Our target was a LisH domain-containing protein from Bdelloidea, or possibly one domain of it: MSFTSDEVNYLIYRYLSESGFVHSAYLFGLESHIAHTSINGNIVPPGALLSLIQKGLYYTEAELSIGDVSFNRCRSMLYAENIS

Our starting design was a 69-residue minibinder: SAKEEEALESVLEFIYLIYVLNKGKLTEKEQAIAYVIAGRIFKALGLTKKERERLVERIDEYFEELKNQ

Folding the sequences together gives this model.
């Protein structure tokens, strides 16, 4: 399952509102038709867009760090006396 | 413990995010990435080896739950 444009637009709308860009949020809300989306904003925590971006960076860094290392080796590192 | 619960919640949240971003699929590569992320969280929270061992079992269980969906 991938993000829909409505989901991405809602995250952007919340980012603008929470950051104090009130005029930008207003105009973006109109252009993106935010009032007509089916997104349940009540389950979206504050800072959700930034949190997702940060997690994406952590994911990418981890993906690069493992190269071809098997998941068994990655799992076993958690049993090591000291983890890195 | 509070640190153990915090670590588990953070790791499971990350695993679910990986699962969603990969269109509801968890390959061995995604699981490897999840264990790397878990290790970084465990280190940041200062978990002992015994605590890490318990949490790895919980993580393994969560992977099995997702695979059976």

The site was largely helical. The binder's first helix lay against target K55, Y58 and Y59. Its second ran past target A62, E63 and I66 to a mostly hydrophobic patch around F71, C74 and L78, and its third met target R75, Y79 and the loop beyond. Nothing here was measured at the bench: structures and effects on binding were all model predictions. A script made each candidate by editing the best design so far, which we'll call the parent.

We began with I33V+V36L+G39K, which was predicted to weaken binding. In the parent, binder I33 rested on target Y59 and E63, binder V36 sat among target A62, I66 and C74, and binder G39 grazed target L78 and I83. The model could not place the candidate reliably. Extra bulk on the second helix may have crowded the interface, but no single edit could be blamed.

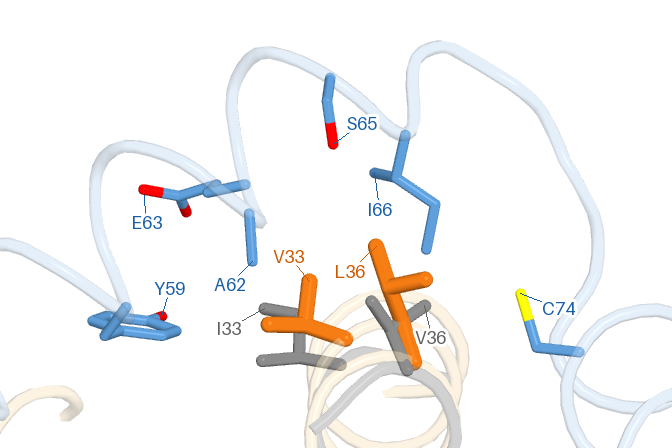
I33V and V36L are shown near target Y59, A62, E63, I66 and C74, with old side chains gray, new ones orange and target residues blue. In every panel, a dashed line is a polar contact in that particular model; the discussion ignores those that don't recur across predictions.

K29R+I33V+Y35F was predicted to strengthen binding, and it became the parent. On the second helix, K29 had formed a salt bridge with target E63; arginine instead hydrogen-bonded to the backbone of target E63 and G67 and leaned on I66. Binder V33 kept the isoleucine's partners and added target A62, while binder F35 met target F71, C74, R75 and L78 just as tyrosine had. Arginine's broad hydrogen-bonding group and a less polar ring were both plausible advantages, though the edits shared the credit.

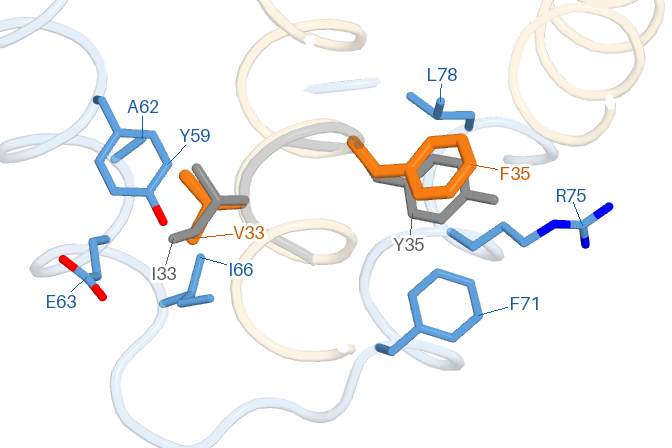
Y35F and I33V are shown with target Y59, A62, E63, F71, R75 and L78.

Next came V20K, predicted to be beneficial and carried forward. This first-helix position went from brushing target M1 to brushing M1 and S2, and elsewhere binder E28 gained contact with target F71. Lysine may have suited an exposed edge better than valine, but such faint contacts explained little.

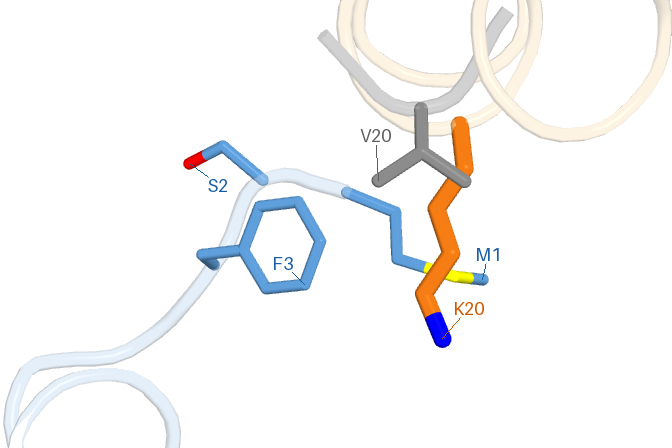
V20K is shown beside target M1, S2 and F3.

G39K on its own was predicted to be neutral, so the parent stayed. Where glycine had hardly reached target L78 and I83, lysine lay against both, yet the added contact brought no clear gain. In hindsight, this turned suspicion toward V36L in the first candidate, although the parent had since changed.

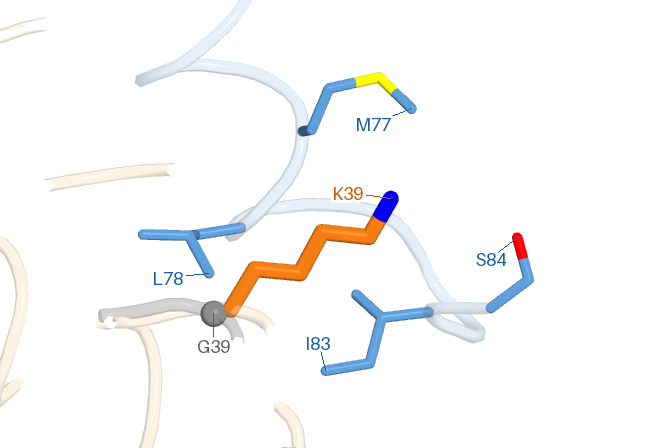
G39K is shown with target M77, L78, I83 and S84.

With E53R, binding was predicted to weaken greatly. The glutamate, on the third helix, had rested against target Y79, and the candidate had no dependable bound structure. Reversing the charge near binder K49 and R52, on a helix that also faced target R75, may have concentrated too much positive charge.

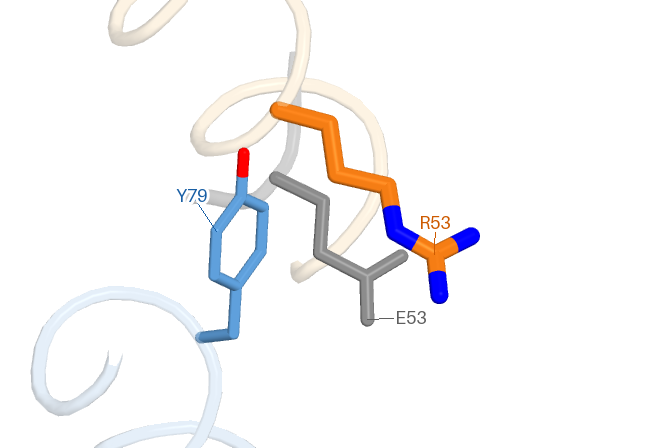
E53R is shown next to target Y79.

A32V+F35H was predicted to be strongly deleterious. Both second-helix positions had pressed on target F71 and C74, with the phenylalanine also covering target R75 and L78. No convincing complex emerged. Valine may have been too large for the alanine's space, or histidine too polar for this patch.

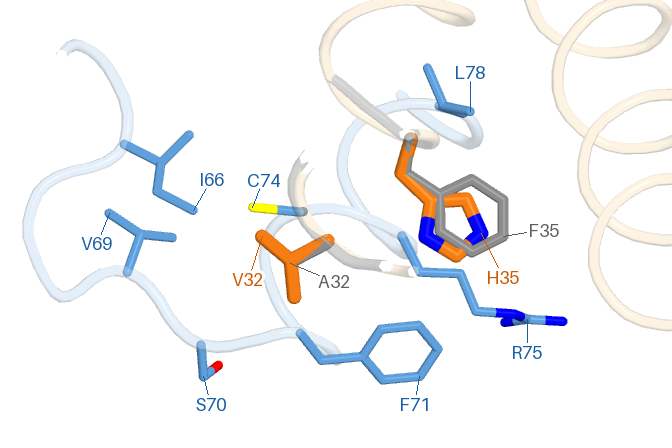
F35H and A32V are shown near target I66, F71, C74, R75 and L78, with the candidate laid onto the parent's pose.

For L17R, the prediction was much weaker binding. The leucine, on the first helix, had nestled against target F3, L52 and K55, and with arginine the binder's placement became uncertain. A likely cause was repulsion between the new positive charge and target K55.

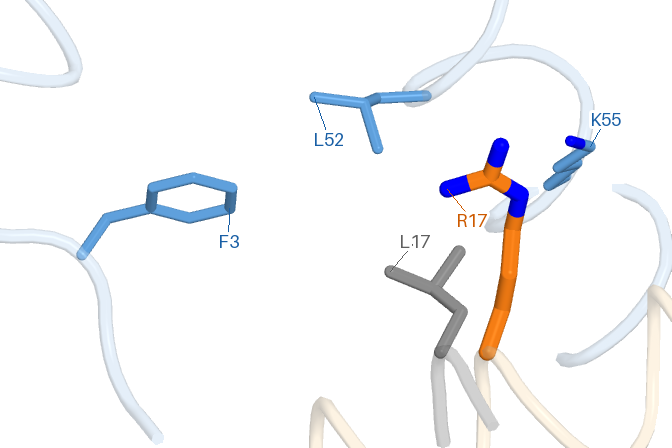
L17R is shown among target F3, L52 and K55.

G39I was predicted to weaken binding sharply. Glycine had only skimmed target L78 and I83, and isoleucine left no trustworthy arrangement to inspect. Size alone was a poor explanation, since lysine had been tolerated. Perhaps a flexible chain could bend away, whereas isoleucine, which branches right beside the backbone, could not.

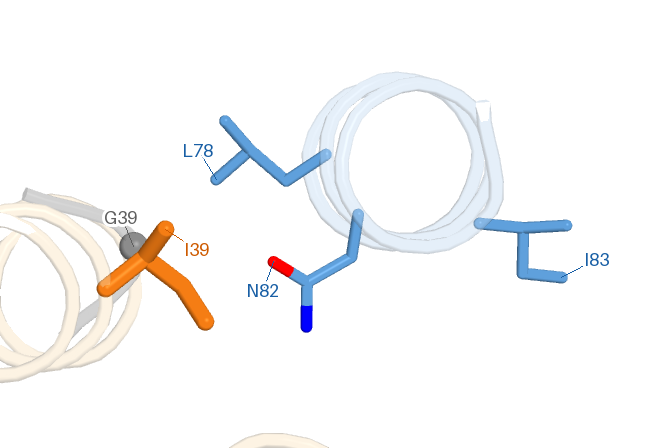
G39I is shown with target L78, N82 and I83.

Then came I37R, predicted to be highly deleterious. This second-helix isoleucine had sat against target A62, and the model could not settle the candidate on the site. An alanine's methyl group offers nothing to a charge, so arginine probably gave up a close hydrophobic fit without compensation.

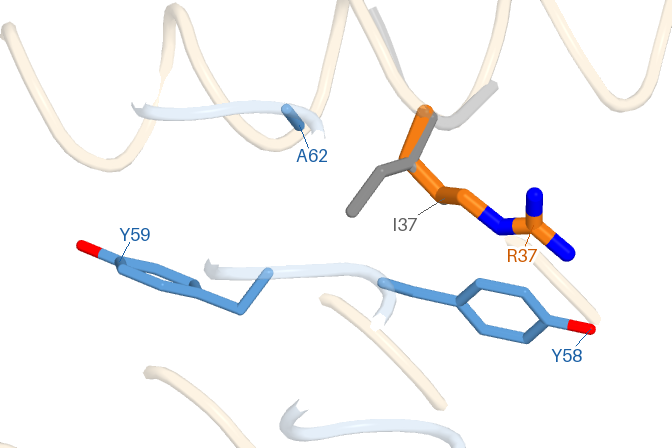
I37R is shown facing target Y58, Y59 and A62.

F35M+F42L+K49D was predicted to weaken binding severely. It removed the binder's F35 ring from the patch around target F71, took its F42 ring off target L78, and put an acid where its K49 had paired with target E81. Lost packing and charge repulsion were both plausible, and with no reliable structure they could not be separated.

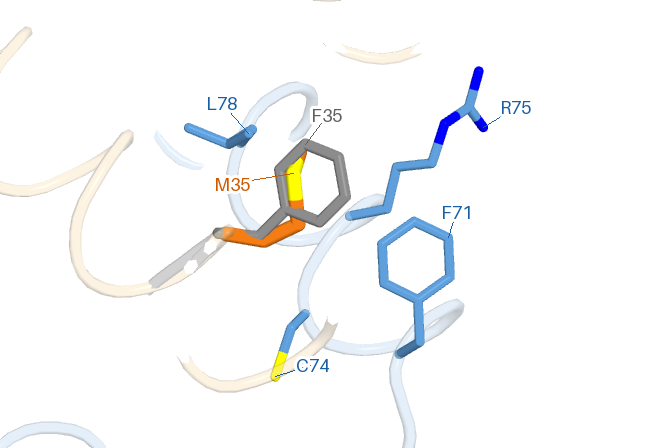
F35M is shown against target F71, C74, R75 and L78.

The model predicted R52Y+D60E to be very deleterious. On the third helix, R52 had hydrogen-bonded to the backbone of target L78, A80 and E81 and touched I83, while binder D60 had made a salt bridge with target R75. The candidate could not be positioned with confidence. Glutamate preserved the charge, but tyrosine could hardly reproduce arginine's spread of hydrogen bonds, making it the likelier culprit.

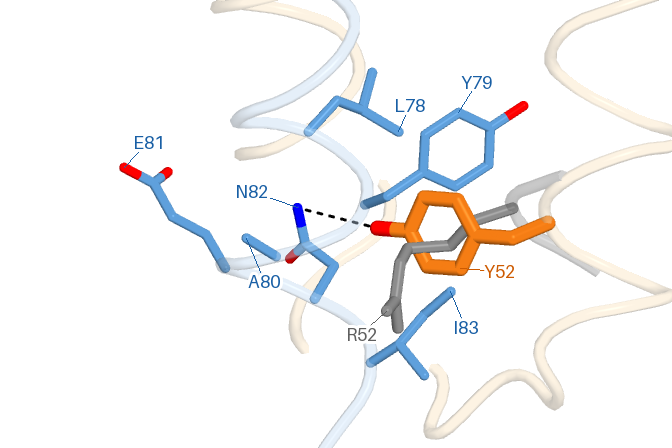
R52Y is shown beside the target stretch from L78 to I83.

L17M+R52N+E53S was predicted to weaken binding. Binder M17 kept target L52 and K55 but lost F3. The short N52 of the binder reached the target backbone only at L78, and binder S53 let go of target Y79. Elsewhere, binder K43 lost target I83, while binder E30 gained target Y59. A thinner hold on the target's C-terminal end was a reasonable reading, though no edit was isolated.

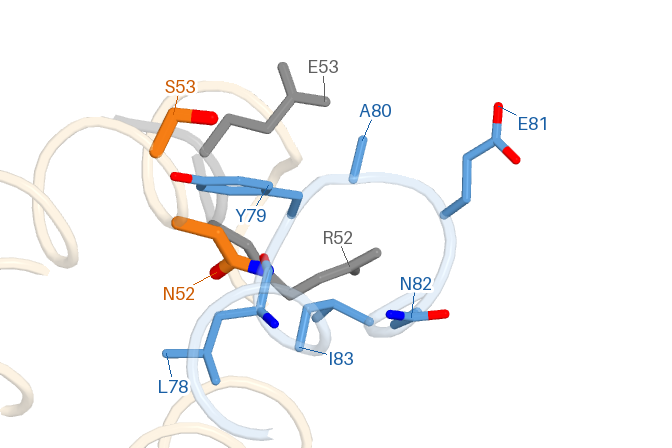
R52N and E53S are shown with target L78, Y79, A80, E81 and I83.

F14V+A32I+R40Y came out as strongly deleterious in the prediction. Binder F14 had lain on target K55 and Y59, and binder A32 on target F71 and C74. Binder R40 had touched target A62, with a salt bridge to E61 and a hydrogen bond to S65. No credible complex was found. Any of the edits could have been responsible, but once again a branched replacement for A32 accompanied a large loss.

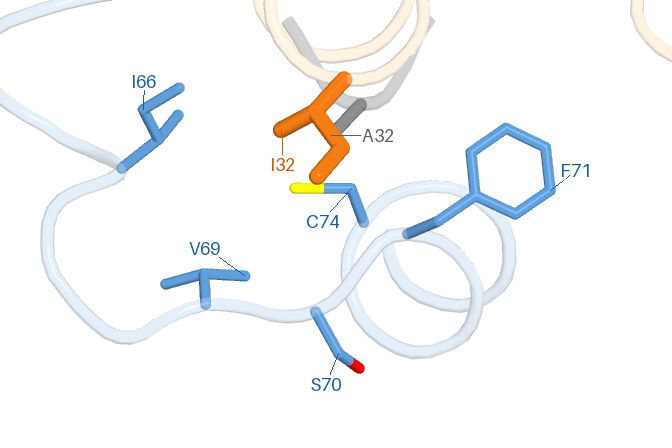
A32I is shown among target I66, V69, S70, F71 and C74.

With L21F+Q31M+F42L, binding was predicted to weaken. Binder position 21 still met target F3, and position 31 still met target F71, but position 42 moved from target L78 to N82. Despite new contacts along the target's C-terminal loop, binder R52 lost its hydrogen bond to target L78, and binder E28 and K43 lost target F71 and I83, respectively. This suggested that the F42 ring had helped organize the region around target L78.

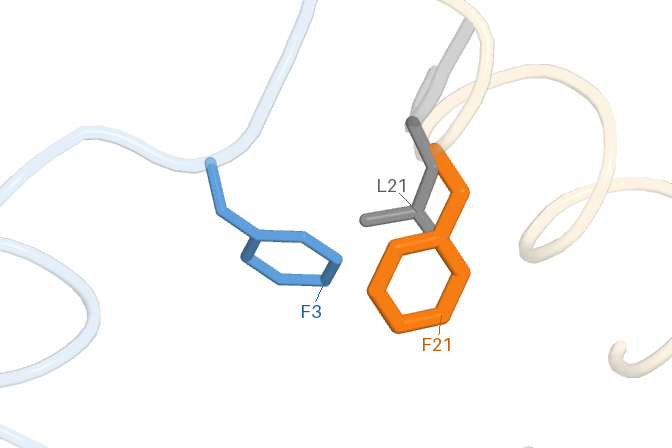
L21F is shown next to target F3.

E30Q+K43E+D60E was predicted to be deleterious. Binder position 30 stayed at the fringe of target Y59, and binder E60 kept the salt bridge with target R75. The clearer change was at binder position 43, where glutamate lost the lysine's contacts with target I83 and S84. Binder R52 also lost its hold on target L78 and I83, although binder V36 gained target A62. The charge reversal at 43 seemed the most likely cause.

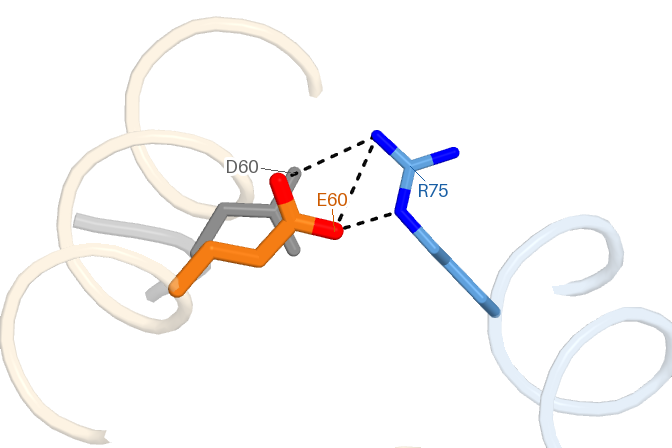
D60E is shown with target R75.

Y16L+E28K+E30Q was predicted to be beneficial, and it took over as parent. Binder L16 just reached target M1, where tyrosine had made no steady contact. Binder K28 stayed on target F71, and binder Q30 still only grazed target Y59. Elsewhere, binder G24 gained a backbone-to-backbone hydrogen bond with target M1, and target Y59 exchanged binder F14 for I37. The smaller residue at 16 may have let the target's N-terminus settle closer, but that remained an inference.

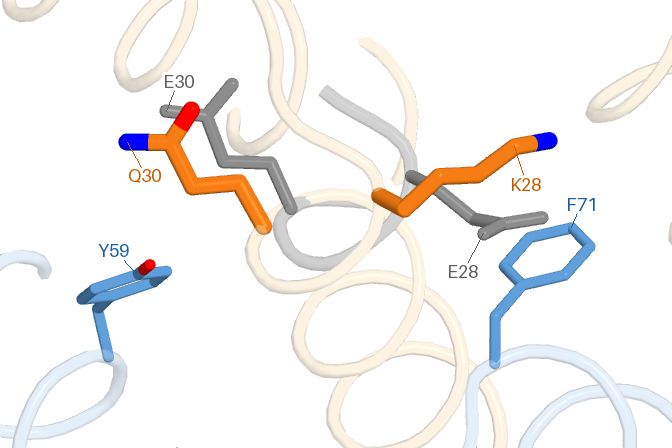
E28K and E30Q are shown with target Y59 and F71.

For E13Y+F35Y+F42W, the model predicted far weaker binding. The edits removed binder E13's salt bridge with target K55, restored a hydroxyl near target F71, and enlarged the ring on target L78, leaving the bound arrangement unresolved. The starting design had accommodated tyrosine at 35, so the lost charge pair and the bulky tryptophan were stronger suspects.

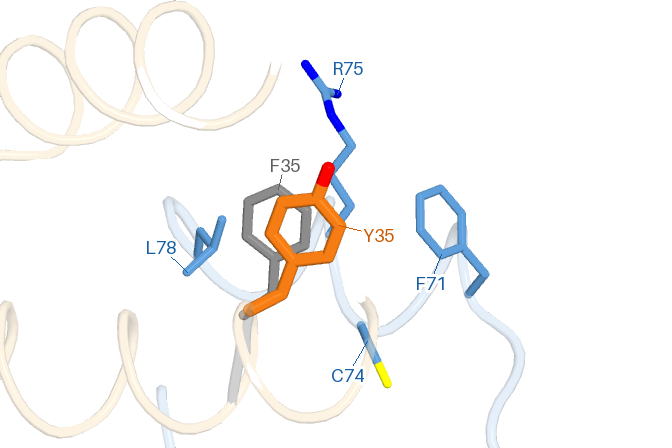
F35Y is shown against target F71, C74, R75 and L78.

S10A+L17D was predicted to strengthen binding, and both edits were kept. Binder D17 gave up target F3 but stayed against L52 and K55, now with a salt bridge to the lysine. Binder F14 regained target Y59, binder I37 moved from target Y59 to Y58, and binder K43 picked up target S84. Set beside L17R, this suggested that charge mattered at 17. Still, position 10 had no steady target contact either way, and alanine there might have contributed by stabilizing the helix.

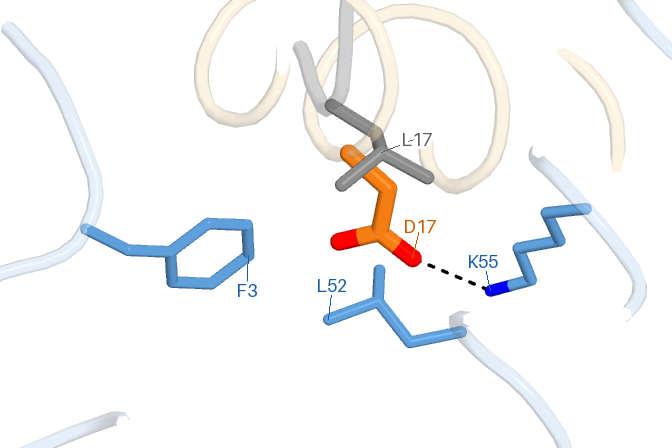
L17D is shown among target F3, L52 and K55.

R29A+R52N was predicted to weaken binding greatly. Alanine lost all of binder R29's contacts with target E63, I66 and G67. Asparagine lost binder R52's backbone hydrogen bonds and merely brushed target L78 and I83. The binder shifted, and its R40, K43 and K49 came away from target A62, S84 and A80, respectively. Together, the two arginines appeared to have held it in register.

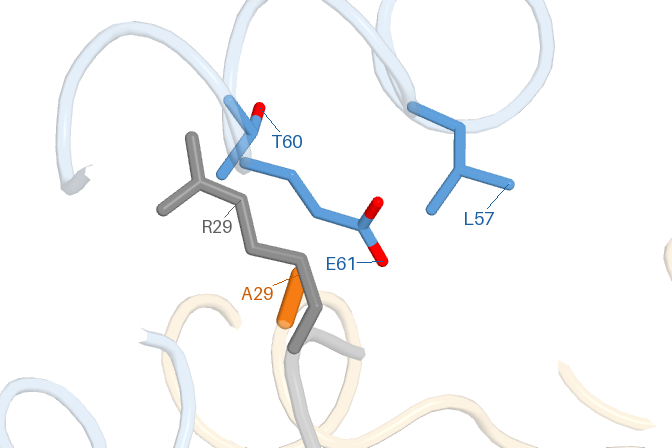
R29A is shown near target L57, T60 and E61, with the parent laid onto the candidate's pose.

The best design overall was therefore the parent that S10A+L17D had produced. It carried S10A+Y16L+L17D+V20K+E28K+K29R+E30Q+I33V+Y35F, had a confidently modelled interface, and was predicted to bind far more strongly than the start.

Its sequence was: SAKEEEALEAVLEFILDIYKLNKGKLTKRQQAVAFVIAGRIFKALGLTKKERERLVERIDEYFEELKNQ

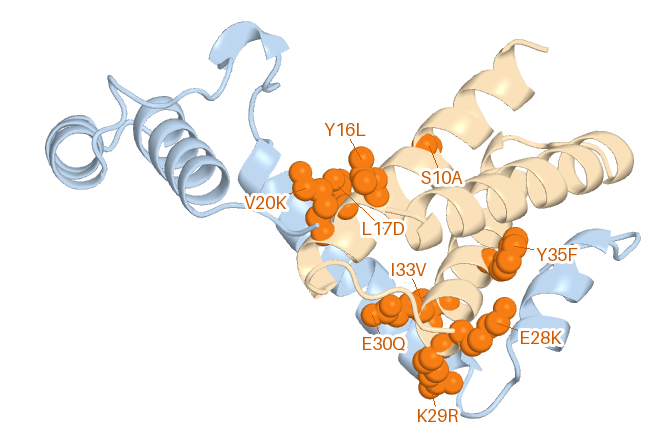
The whole final complex is shown with the target pale blue, the binder pale orange and the side chains that differ from the start as orange spheres.

So what did this target want from a binder? In the middle of the site, the predictions favored a close hydrophobic fit from the second helix: small A32 and aromatic F35 against target F71 and C74, modest V33, V36 and I37 along the target surface around A62 and I66, and F42 on target L78. On the first helix, they favored acidic E13 and D17 beside target K55, with binder F14 covering target Y58 and Y59. In the final model, binder K20 also paired with target E7, and the backbone of binder G24 held target M1.

Around that core, the predictions favored long, basic side chains: binder R29 and R52 hydrogen-bonding to the target backbone, binder K43 on target I83 and S84, and binder K49 opposite target E81. Acids remained at binder 53 and 60, facing target Y79 and R75. The clearest things to avoid, each tested alone, were arginine at binder 17, 37 or 53 and isoleucine at 39. With less certainty, because those edits came in groups, the predictions also argued against enlarging binder A32 or V36, replacing F42, reversing the charge of K43 or K49, and giving up the arginines at 29 and 52.